# Reviewing a helical minibinder against ribosomal protein uS10

A glutamine near the start of a helix stands out at this site on uS10, a small ribosomal subunit protein from the Terrabacteria group. Beyond this polar landmark, hydrophobic side chains lie between the helix and a strand whose backbone is open to hydrogen bonding.

Target sequence: MASQVMRITLKAYDHELVDSSAKKIIETVKKNGSQVSGPVPLPTKKEVVTILRATHKYKDSREQFEQRTHKRLIDIINPTQKTTESLSRIEMPAGVYIDIKMKQK

Starting binder, 75 residues: DIAEDNRFNLLFYYALTVVYGVREGGEPVSPEKLRGLIRELREAARRTRVPVLRRKLREGIRMLEELLREVEAAQ

Predicted complex (target, then binder):
């Protein structure tokens, strides 16, 4: 007995971007009549980037920038051709990364 | 381009649901729809710079071409 779940993980450095993209995906799936679970926030990955700046010969300045990778999980239960077709037509912004896995059971 | 690769990845999974729907679900499909989808996957495979995605898209093309041959043979 097989049921399929299409698991979509959205990643972006901008939480507004990932949330709006997740909303767009969920609305599309619901409009096409497929069951959807999510969006589930996953732990945010935090990275610290240090930049060295030399503005004067006597002054050595460092700036630290925090980058957060926001993640959202969406499961689509038994996606239909209609649903996946509609998803393939969504224009996703360049700052969003999509990871897709198909799971059975 | 990341945005394009996201779309190409979703296109691959659309192709999978078409194949699965026909083979496992008995859903009808026209040769024209299959040909159109094959063309889309071929273009995506040419445009992507991501080797893993290109391999996925080529696999999708192969599955669709096999299905197309079966559909045409049954007509």
């Amino acid at each position: 007995m097989a049921s399929q779940v299409m698991r979509i993980t959205l990643k972006a450095y901008d939480h507004e971007l990932v949330d709006s993209s997740a909303k767009k995906i969920i609305e599309t799936v619901k409009k096409n009549g497929s069951q959807v679970s999510g969006p589930v926030p996953l732990p945010t990955k935090k990275e610290v980037v240090t930049i060295l700046r030399a503005t004067h010969k006597y002054k050595d300045s460092r700036e630290q920038f925090e980058q957060r990778t926001h993640k959202r999980l969406i499961d689509i239960i038994n996606p239909t051709q209609k649903t996946t077709e509609s998803l393939s037509r969504i224009e996703m912004p360049a700052g969003v990364y999509i990871d897709i896995k198909m799971k059975q059971k | 381009d990341i945005a394009e690769d996201n779309r190409f990845n979703l296109l691959f999974y659309y192709a999978l649901t078409v194949v699965y729907g026909v083979r496992e679900g008995g859903e009808p499909v026209s040769p024209e729809k299959l040909r159109g989808l094959i063309r889309e996957l071929r273009e995506a495979a040419r445009r992507t710079r991501v080797p893993v995605l290109r391999r996925k898209l080529r696999e999708g093309i192969r599955m669709l071409e096999e299905l197309l041959r079966e559909v045409e043979a049954a007509q």

Structures and outcomes alike are computer predictions, unconfirmed by experiment. The binder's first helix lay along the site, from target Tyr97 to that glutamine, Gln81. Each step changed the best binder so far, called the template, and was compared with it. Changed residues always belong to the binder, and their contact partners to the target.

## Step 1: Asn6→Trp + Arg7→Asp

In the first helix, Asn6 hydrogen-bonded to the backbone of target Val96 and Ile98, while Arg7 sat near the like-charged Arg89. The result was a large predicted loss, with no reliable placement of the binder. Tryptophan probably could not replace the small amide, whatever aspartate offered in charge relief.

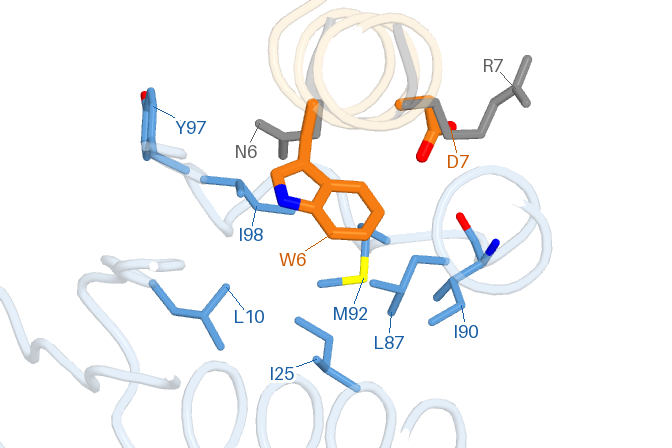
Asn6→Trp + Arg7→Asp overlaid on the template pose near target Tyr97 and Ile98, with old side chains gray, new ones orange and target residues blue. Dashes in these pictures mark polar contacts in a single prediction; the discussion ignores those that don't recur across predictions.

## Step 2: Leu10→Ala + Tyr13→Leu + Gly21→Asn + Glu40→Asn

Leu10 rested against target Leu87, Ser88 and Ile100, and Tyr13 against Met6, Ile100 and Met102. Gly21 grazed Gln81, and Glu40, in the second helix, paired with Arg89. The modelled interaction became much weaker. No dependable complex emerged, plausibly because alanine left the hydrophobic centre underfilled, although no change was isolated.

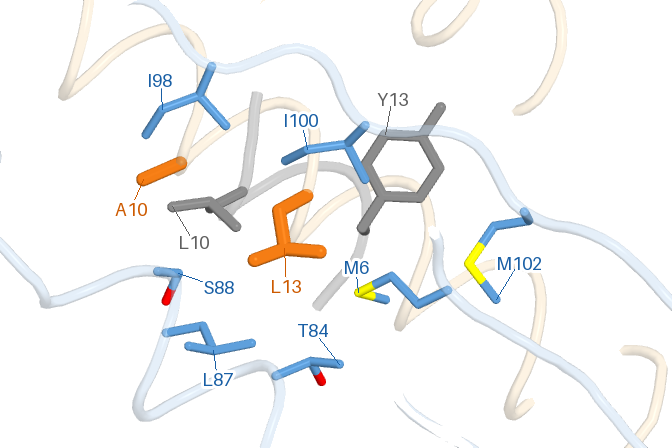
Leu10→Ala + Tyr13→Leu beside target Met6, Leu87 and Ile100.

## Step 3: Asn6→Asp + Leu11→Met

Asn6 held the target strand, whereas Leu11 only brushed Ser88. This pair came out far behind in the prediction, its position unresolved. Aspartate has asparagine's shape but cannot donate side-chain hydrogen bonds, which may explain the loss.

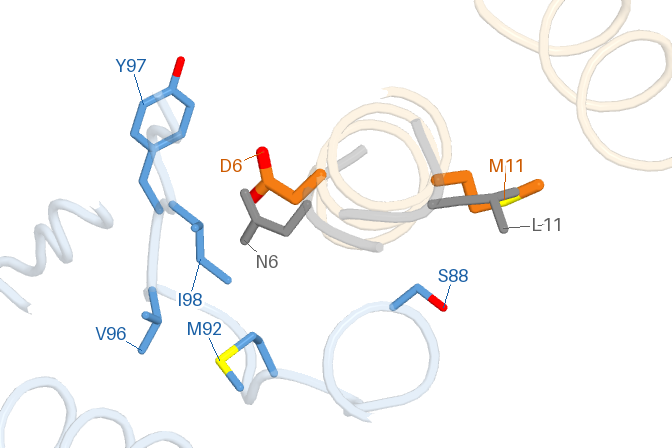
Asn6→Asp + Leu11→Met with target Ser88, Val96 and Ile98.

## Step 4: Tyr13→Ala + Thr17→Val + Val50→Ala + Val52→Glu

Besides its packing, Tyr13 bonded to the backbone of target Ile100. Thr17 touched Gln81 and hydrogen-bonded to Thr84, while neither valine had a steady partner. A predicted loss followed. Ala13 kept Met6 and Ile100 but gave up Met102 and the backbone bond, and Val17 met Pro79, Thr80 and Gln81. Removing the ring without adding bulk nearby may have been the cost.

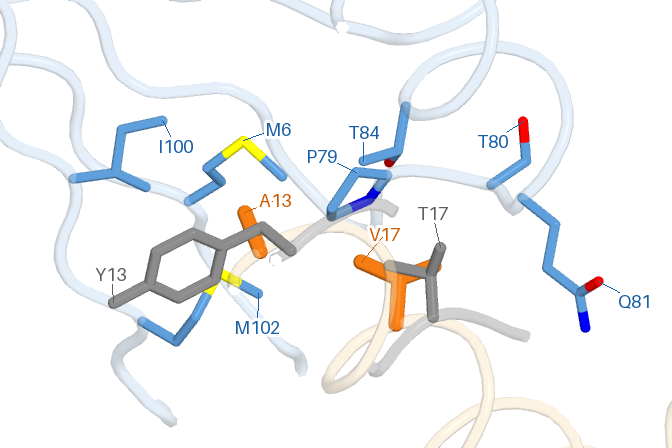
Tyr13→Ala + Thr17→Val near target Met6, Gln81 and Ile100.

## Step 5: Ile2→Phe + Lys33→Leu

Ile2 leaned on target Tyr97, and Lys33 reached from the second helix to hydrogen-bond with Gln81. The predicted loss was large and left no trustworthy arrangement. Leucine cannot make lysine's bond, though the bulkier phenylalanine could also have been responsible.

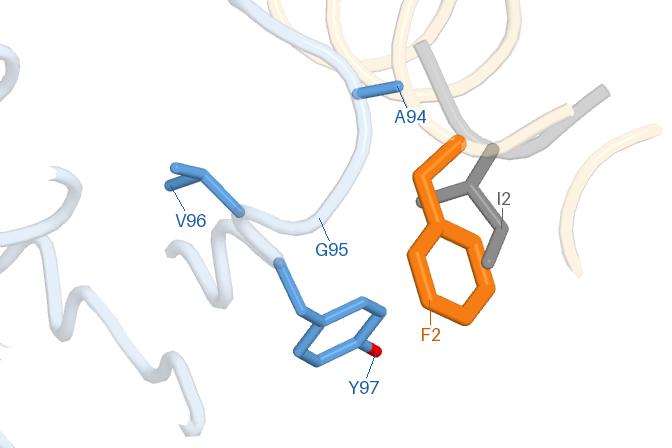
Ile2→Phe beside target Val96 and Tyr97.

## Step 6: Tyr14→Arg

Tyr14 lay against Thr84 and Glu85 on the target helix, hydrogen-bonding to the latter. This change alone made the modelled interaction far weaker, and the binder's placement became uncertain. Arginine could in principle pair with Glu85, so the ring's flat packing surface probably mattered more than complementary charge.

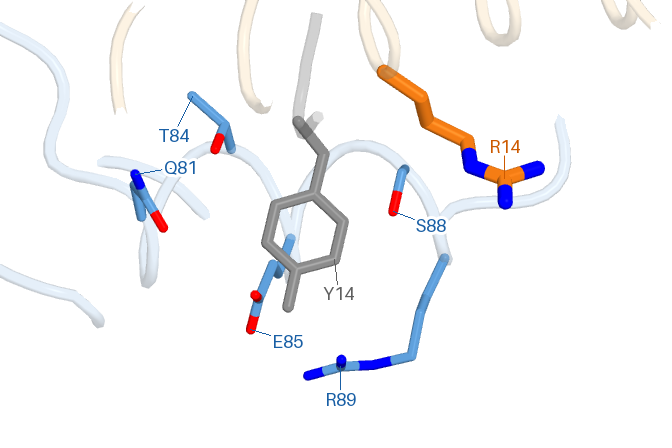
Tyr14→Arg with target Thr84, Glu85 and Arg89.

## Step 7: Glu27→Lys

Glu27, in the loop after the first helix, hydrogen-bonded to target Gln81. Reversing its charge put the design far behind in the prediction, without a settled binding mode. Lysine cannot accept a hydrogen bond, and it may also have repelled binder Lys33 nearby.

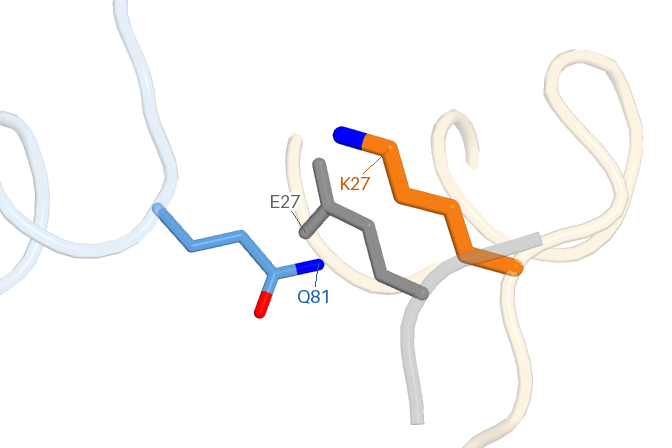
Glu27→Lys next to target Gln81.

## Step 8: Asn9→Gln

Asn9, in the first helix, rested on target Ile100. Lengthening it brought a predicted gain, and the variant became the template. Gln9 hydrogen-bonded to the backbone of Ile98 and Ile100, although binder Ala3 lost touch with Ala94. The extra methylene apparently brought the amide within reach of the strand.

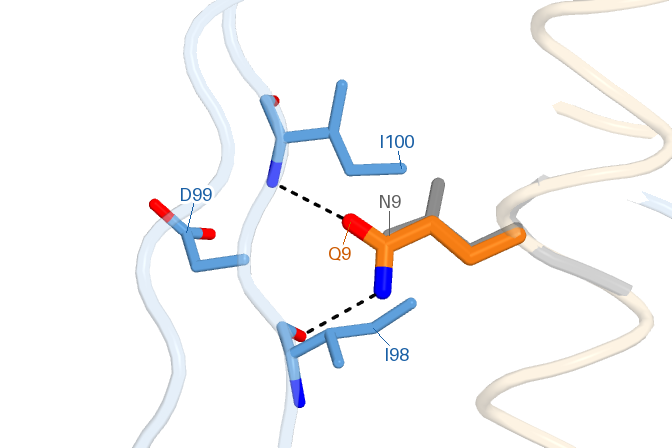
Asn9→Gln alongside target Ile98, Asp99 and Ile100.

## Step 9: Asn6→Tyr + Gln9→Phe

Between them, these amides bonded to the target backbone at Val96, Ile98 and Ile100. With aromatics in their place, the modelled interaction weakened sharply. No credible complex remained, suggesting that added surface could not substitute for well-aligned hydrogen bonds.

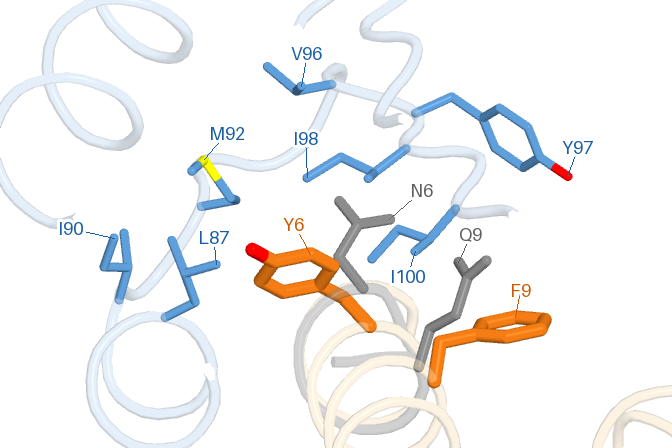
Asn6→Tyr + Gln9→Phe near target Val96, Ile98 and Ile100.

## Step 10: Leu10→Asp + Tyr13→Lys

Leu10 sat among target Leu87, Ser88, Ile98 and Ile100, with Tyr13 covering Met6, Ile100 and Met102. The outcome was a heavy predicted loss, and the binder could not be placed reliably. Burying charges against these largely nonpolar residues would likely cost hydration with little in return.

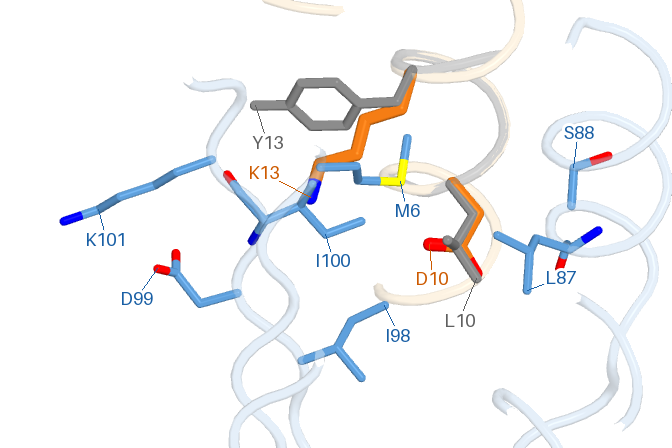
Leu10→Asp + Tyr13→Lys overlaid on the template pose by target Met6, Leu87 and Ile100.

## Step 11: Asn6→Arg

Asn6 still bridged the backbone of target Val96 and Ile98. Arginine fell far behind in the prediction and gave no clear docking geometry. Since arginine also donates hydrogen bonds, this isolated change suggests that the position depended on asparagine's short reach and shape.

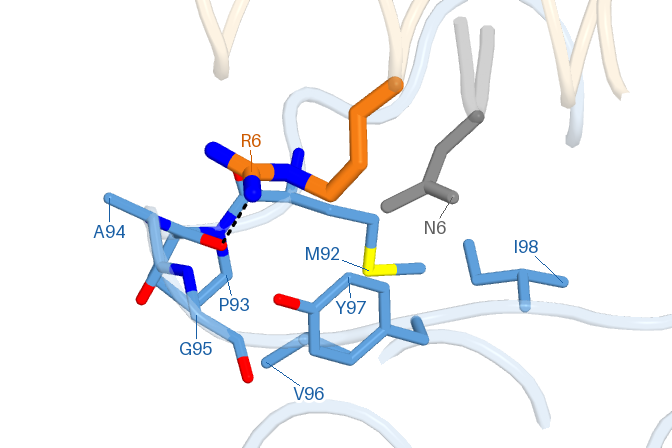
Asn6→Arg with target Met92, Val96 and Ile98.

## Step 12: Ile2→Lys + Arg7→Asn + Tyr14→Ile + Tyr20→His

Ile2 touched target Tyr97, and Tyr14 spanned Thr84, Glu85 and Ser88. Arg7 only skimmed Ser88 and Ile90, as Tyr20 did Gln4. The modelled interaction was much weaker, its geometry undetermined. Loss of the Tyr14 ring would fit step 6, but the other changes may have contributed.

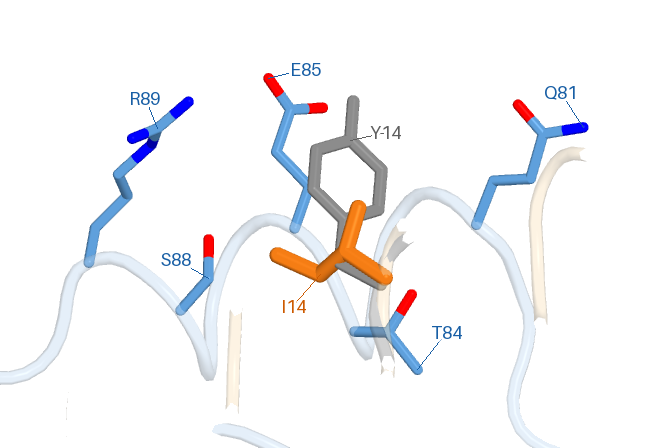
Tyr14→Ile overlaid on the template pose near target Thr84, Glu85 and Ser88.

## Step 13: Tyr13→Ser + Glu40→Gln

Tyr13 covered target Met6, Ile100 and Met102, and Glu40 formed a salt bridge with Arg89. The variant came out behind in the prediction. Ser13 retained Met6 and Ile100 but lost Met102 and the bond to the Ile100 backbone, while Gln40 had no lasting partner. Either loss could account for the result, even though binder Leu16 picked up Met102.

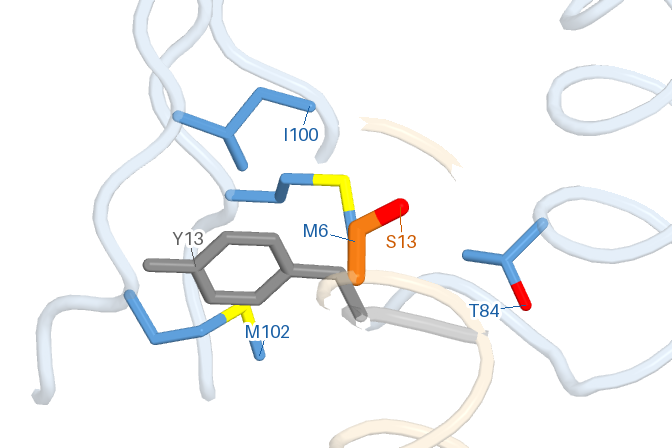
Tyr13→Ser beside target Met6, Ile100 and Met102.

## Step 14: Ile2→Gln + Gln9→Asn + Tyr14→Lys + Thr17→Val

Ile2 and Gln9 engaged the target strand. Tyr14 lay on the target helix, and Thr17 met Thr80, Gln81 and Thr84. Together the changes produced a large predicted loss and no convincing complex. Asn9 and Val17 had each appeared in well-placed binders, so suspicion falls more on the changes at Tyr14 and Ile2.

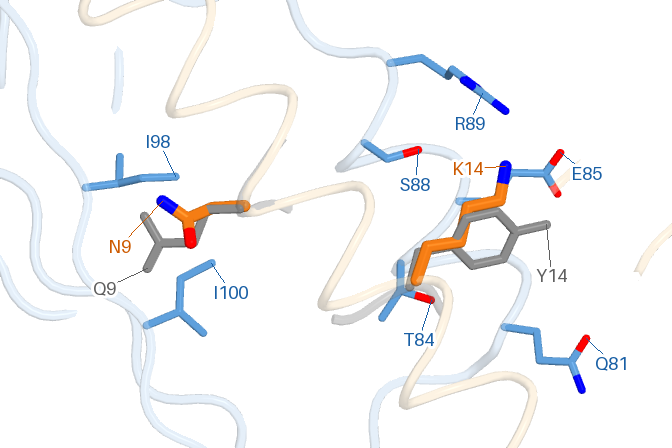
Gln9→Asn + Tyr14→Lys overlaid on the template pose with target Glu85, Ile98 and Ile100.

## Step 15: Leu16→Ile + Thr17→Val

Leu16 had no steady partner, and Thr17 sat against target Thr80, Gln81 and Thr84. The modelled interaction got stronger, and both changes entered the template. Val17 kept those contacts and added Pro79, while Ile16 remained unengaged. Threonine's hydroxyl had no hydrogen bond to the target in the preceding template, so a similarly shaped nonpolar residue plausibly fitted better, though a contribution from Ile16 cannot be excluded.

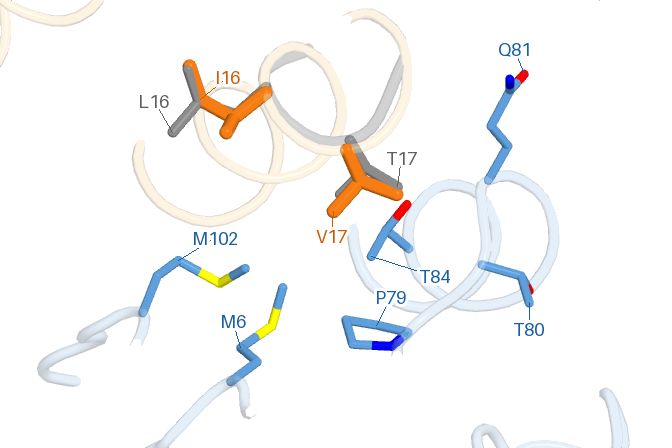
Leu16→Ile + Thr17→Val near target Pro79, Gln81 and Thr84.

## Step 16: Leu10→Val + Pro28→Asp

Leu10 occupied the patch around target Leu87, Ile98 and Ile100, and loop residue Pro28 lightly touched Gln81. A steep predicted loss left the binder's position in doubt. Valine may have been too short for the patch, or removing proline may have loosened the loop.

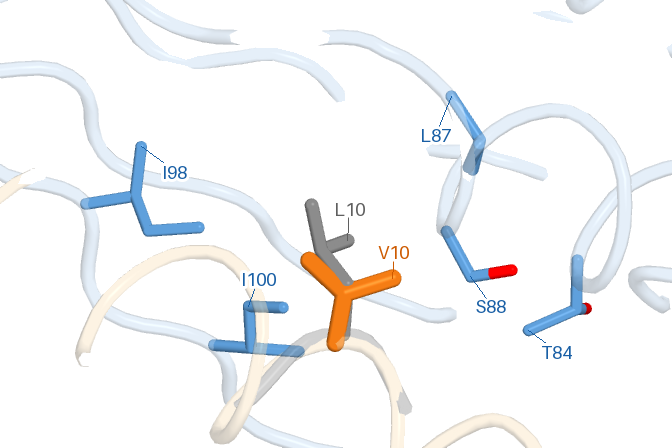
Leu10→Val among target Leu87, Ile98 and Ile100.

## Step 17: Leu10→Phe + Tyr13→Ala + Gly21→Ala + Ile61→Val

Leu10 contacted target Leu87, Ser88, Ile98 and Ile100, and Tyr13 met Ile100 and Met102. Gly21 scarcely reached Gln81, and Ile61, in the third helix, had no stable target contact. This combination came out ahead in the prediction and became the template.

Phe10 kept leucine's partners, Ala13 touched Met6 and Ile100, and Ala21 settled against Gln81. Binder Gln9 traded its bond to the Ile98 backbone for one to Asp99. Because Ala13 had accompanied a loss in step 4, the larger Phe10 may have compensated for it here, but no change can be credited alone.

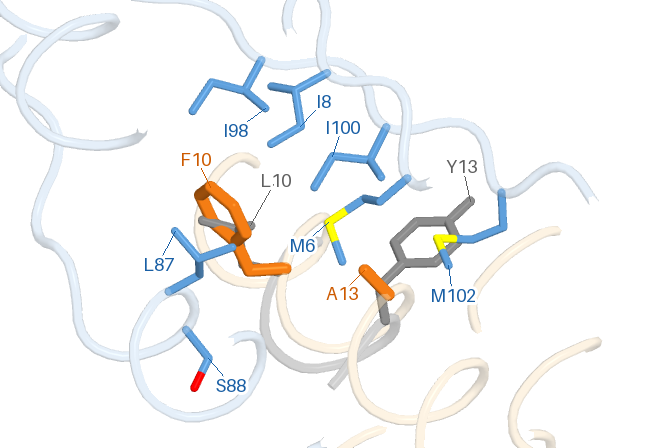
Leu10→Phe + Tyr13→Ala with target Met6, Leu87, Ile98 and Ile100.

## Step 18: Arg7→Glu + Phe10→Met + Ala21→Ser + Lys56→Glu

Arg7 brushed target Ser88, Phe10 filled the central patch, and Ala21 touched Gln81. From the third helix, Lys56 paired with Asp99 and bonded to the Ile100 backbone. The modelled interaction weakened greatly. Ser21 hydrogen-bonded to Gln81, but Met10 lost Ile98 and neither glutamate found a steady partner. A negative charge near Asp99 and thinner central packing are both likely contributors.

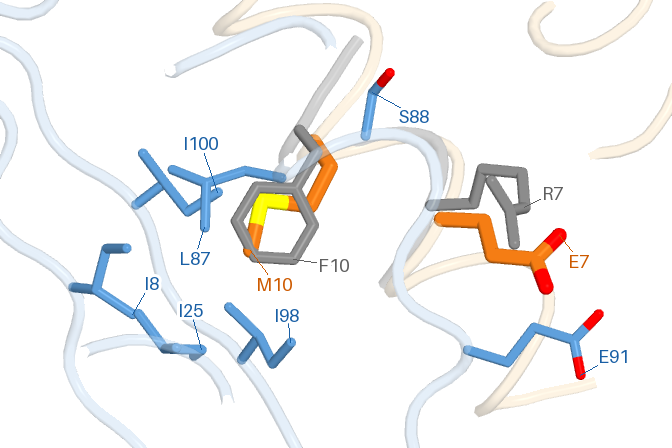
Arg7→Glu + Phe10→Met near target Leu87, Ser88 and Ile98.

## Step 19: Leu41→Val

Leu41, in the second helix, made no sustained contact with the target. The prediction was essentially unchanged, and the template was kept. Val41 made none either, which probably explains the indifference.

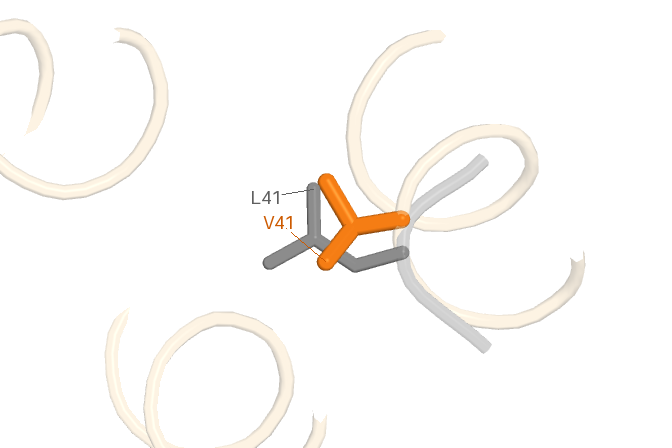
Leu41→Val, with no target residue close enough to draw.

## The resulting design and what the target favors

The best design was the template from step 17, far ahead of the start in the prediction. It carried Asn9→Gln + Leu10→Phe + Tyr13→Ala + Leu16→Ile + Thr17→Val + Gly21→Ala + Ile61→Val.

Final sequence: DIAEDNRFQFLFAYAIVVVYAVREGGEPVSPEKLRGLIRELREAARRTRVPVLRRKLREGVRMLEELLREVEAAQ

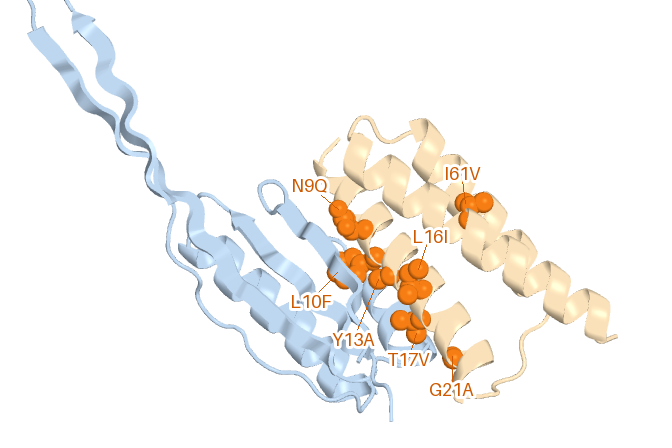
The final complex, with the target pale blue, the binder pale orange and side chains that differ from the start as orange spheres.

The predictions favored a helix with amides facing the target strand: asparagine at binder position 6 and the longer glutamine at 9. They favored a large hydrophobe at 10 against target Leu87, Ile98 and Ile100, and tyrosine at 14 over Thr84 and Glu85. A small residue at 13 came out ahead only in the combination containing Phe10. Around target Gln81, the preferred design placed compact nonpolar Val17 and Ala21, with hydrogen bonds from Glu27 and Lys33, while binder Lys56 complemented target Asp99.

The predictions argued most directly against replacing binder Asn6 or Tyr14, or reversing the charge of Glu27. Combined changes also counted against small or charged residues at 10, an aromatic at 9 and an acid at 56.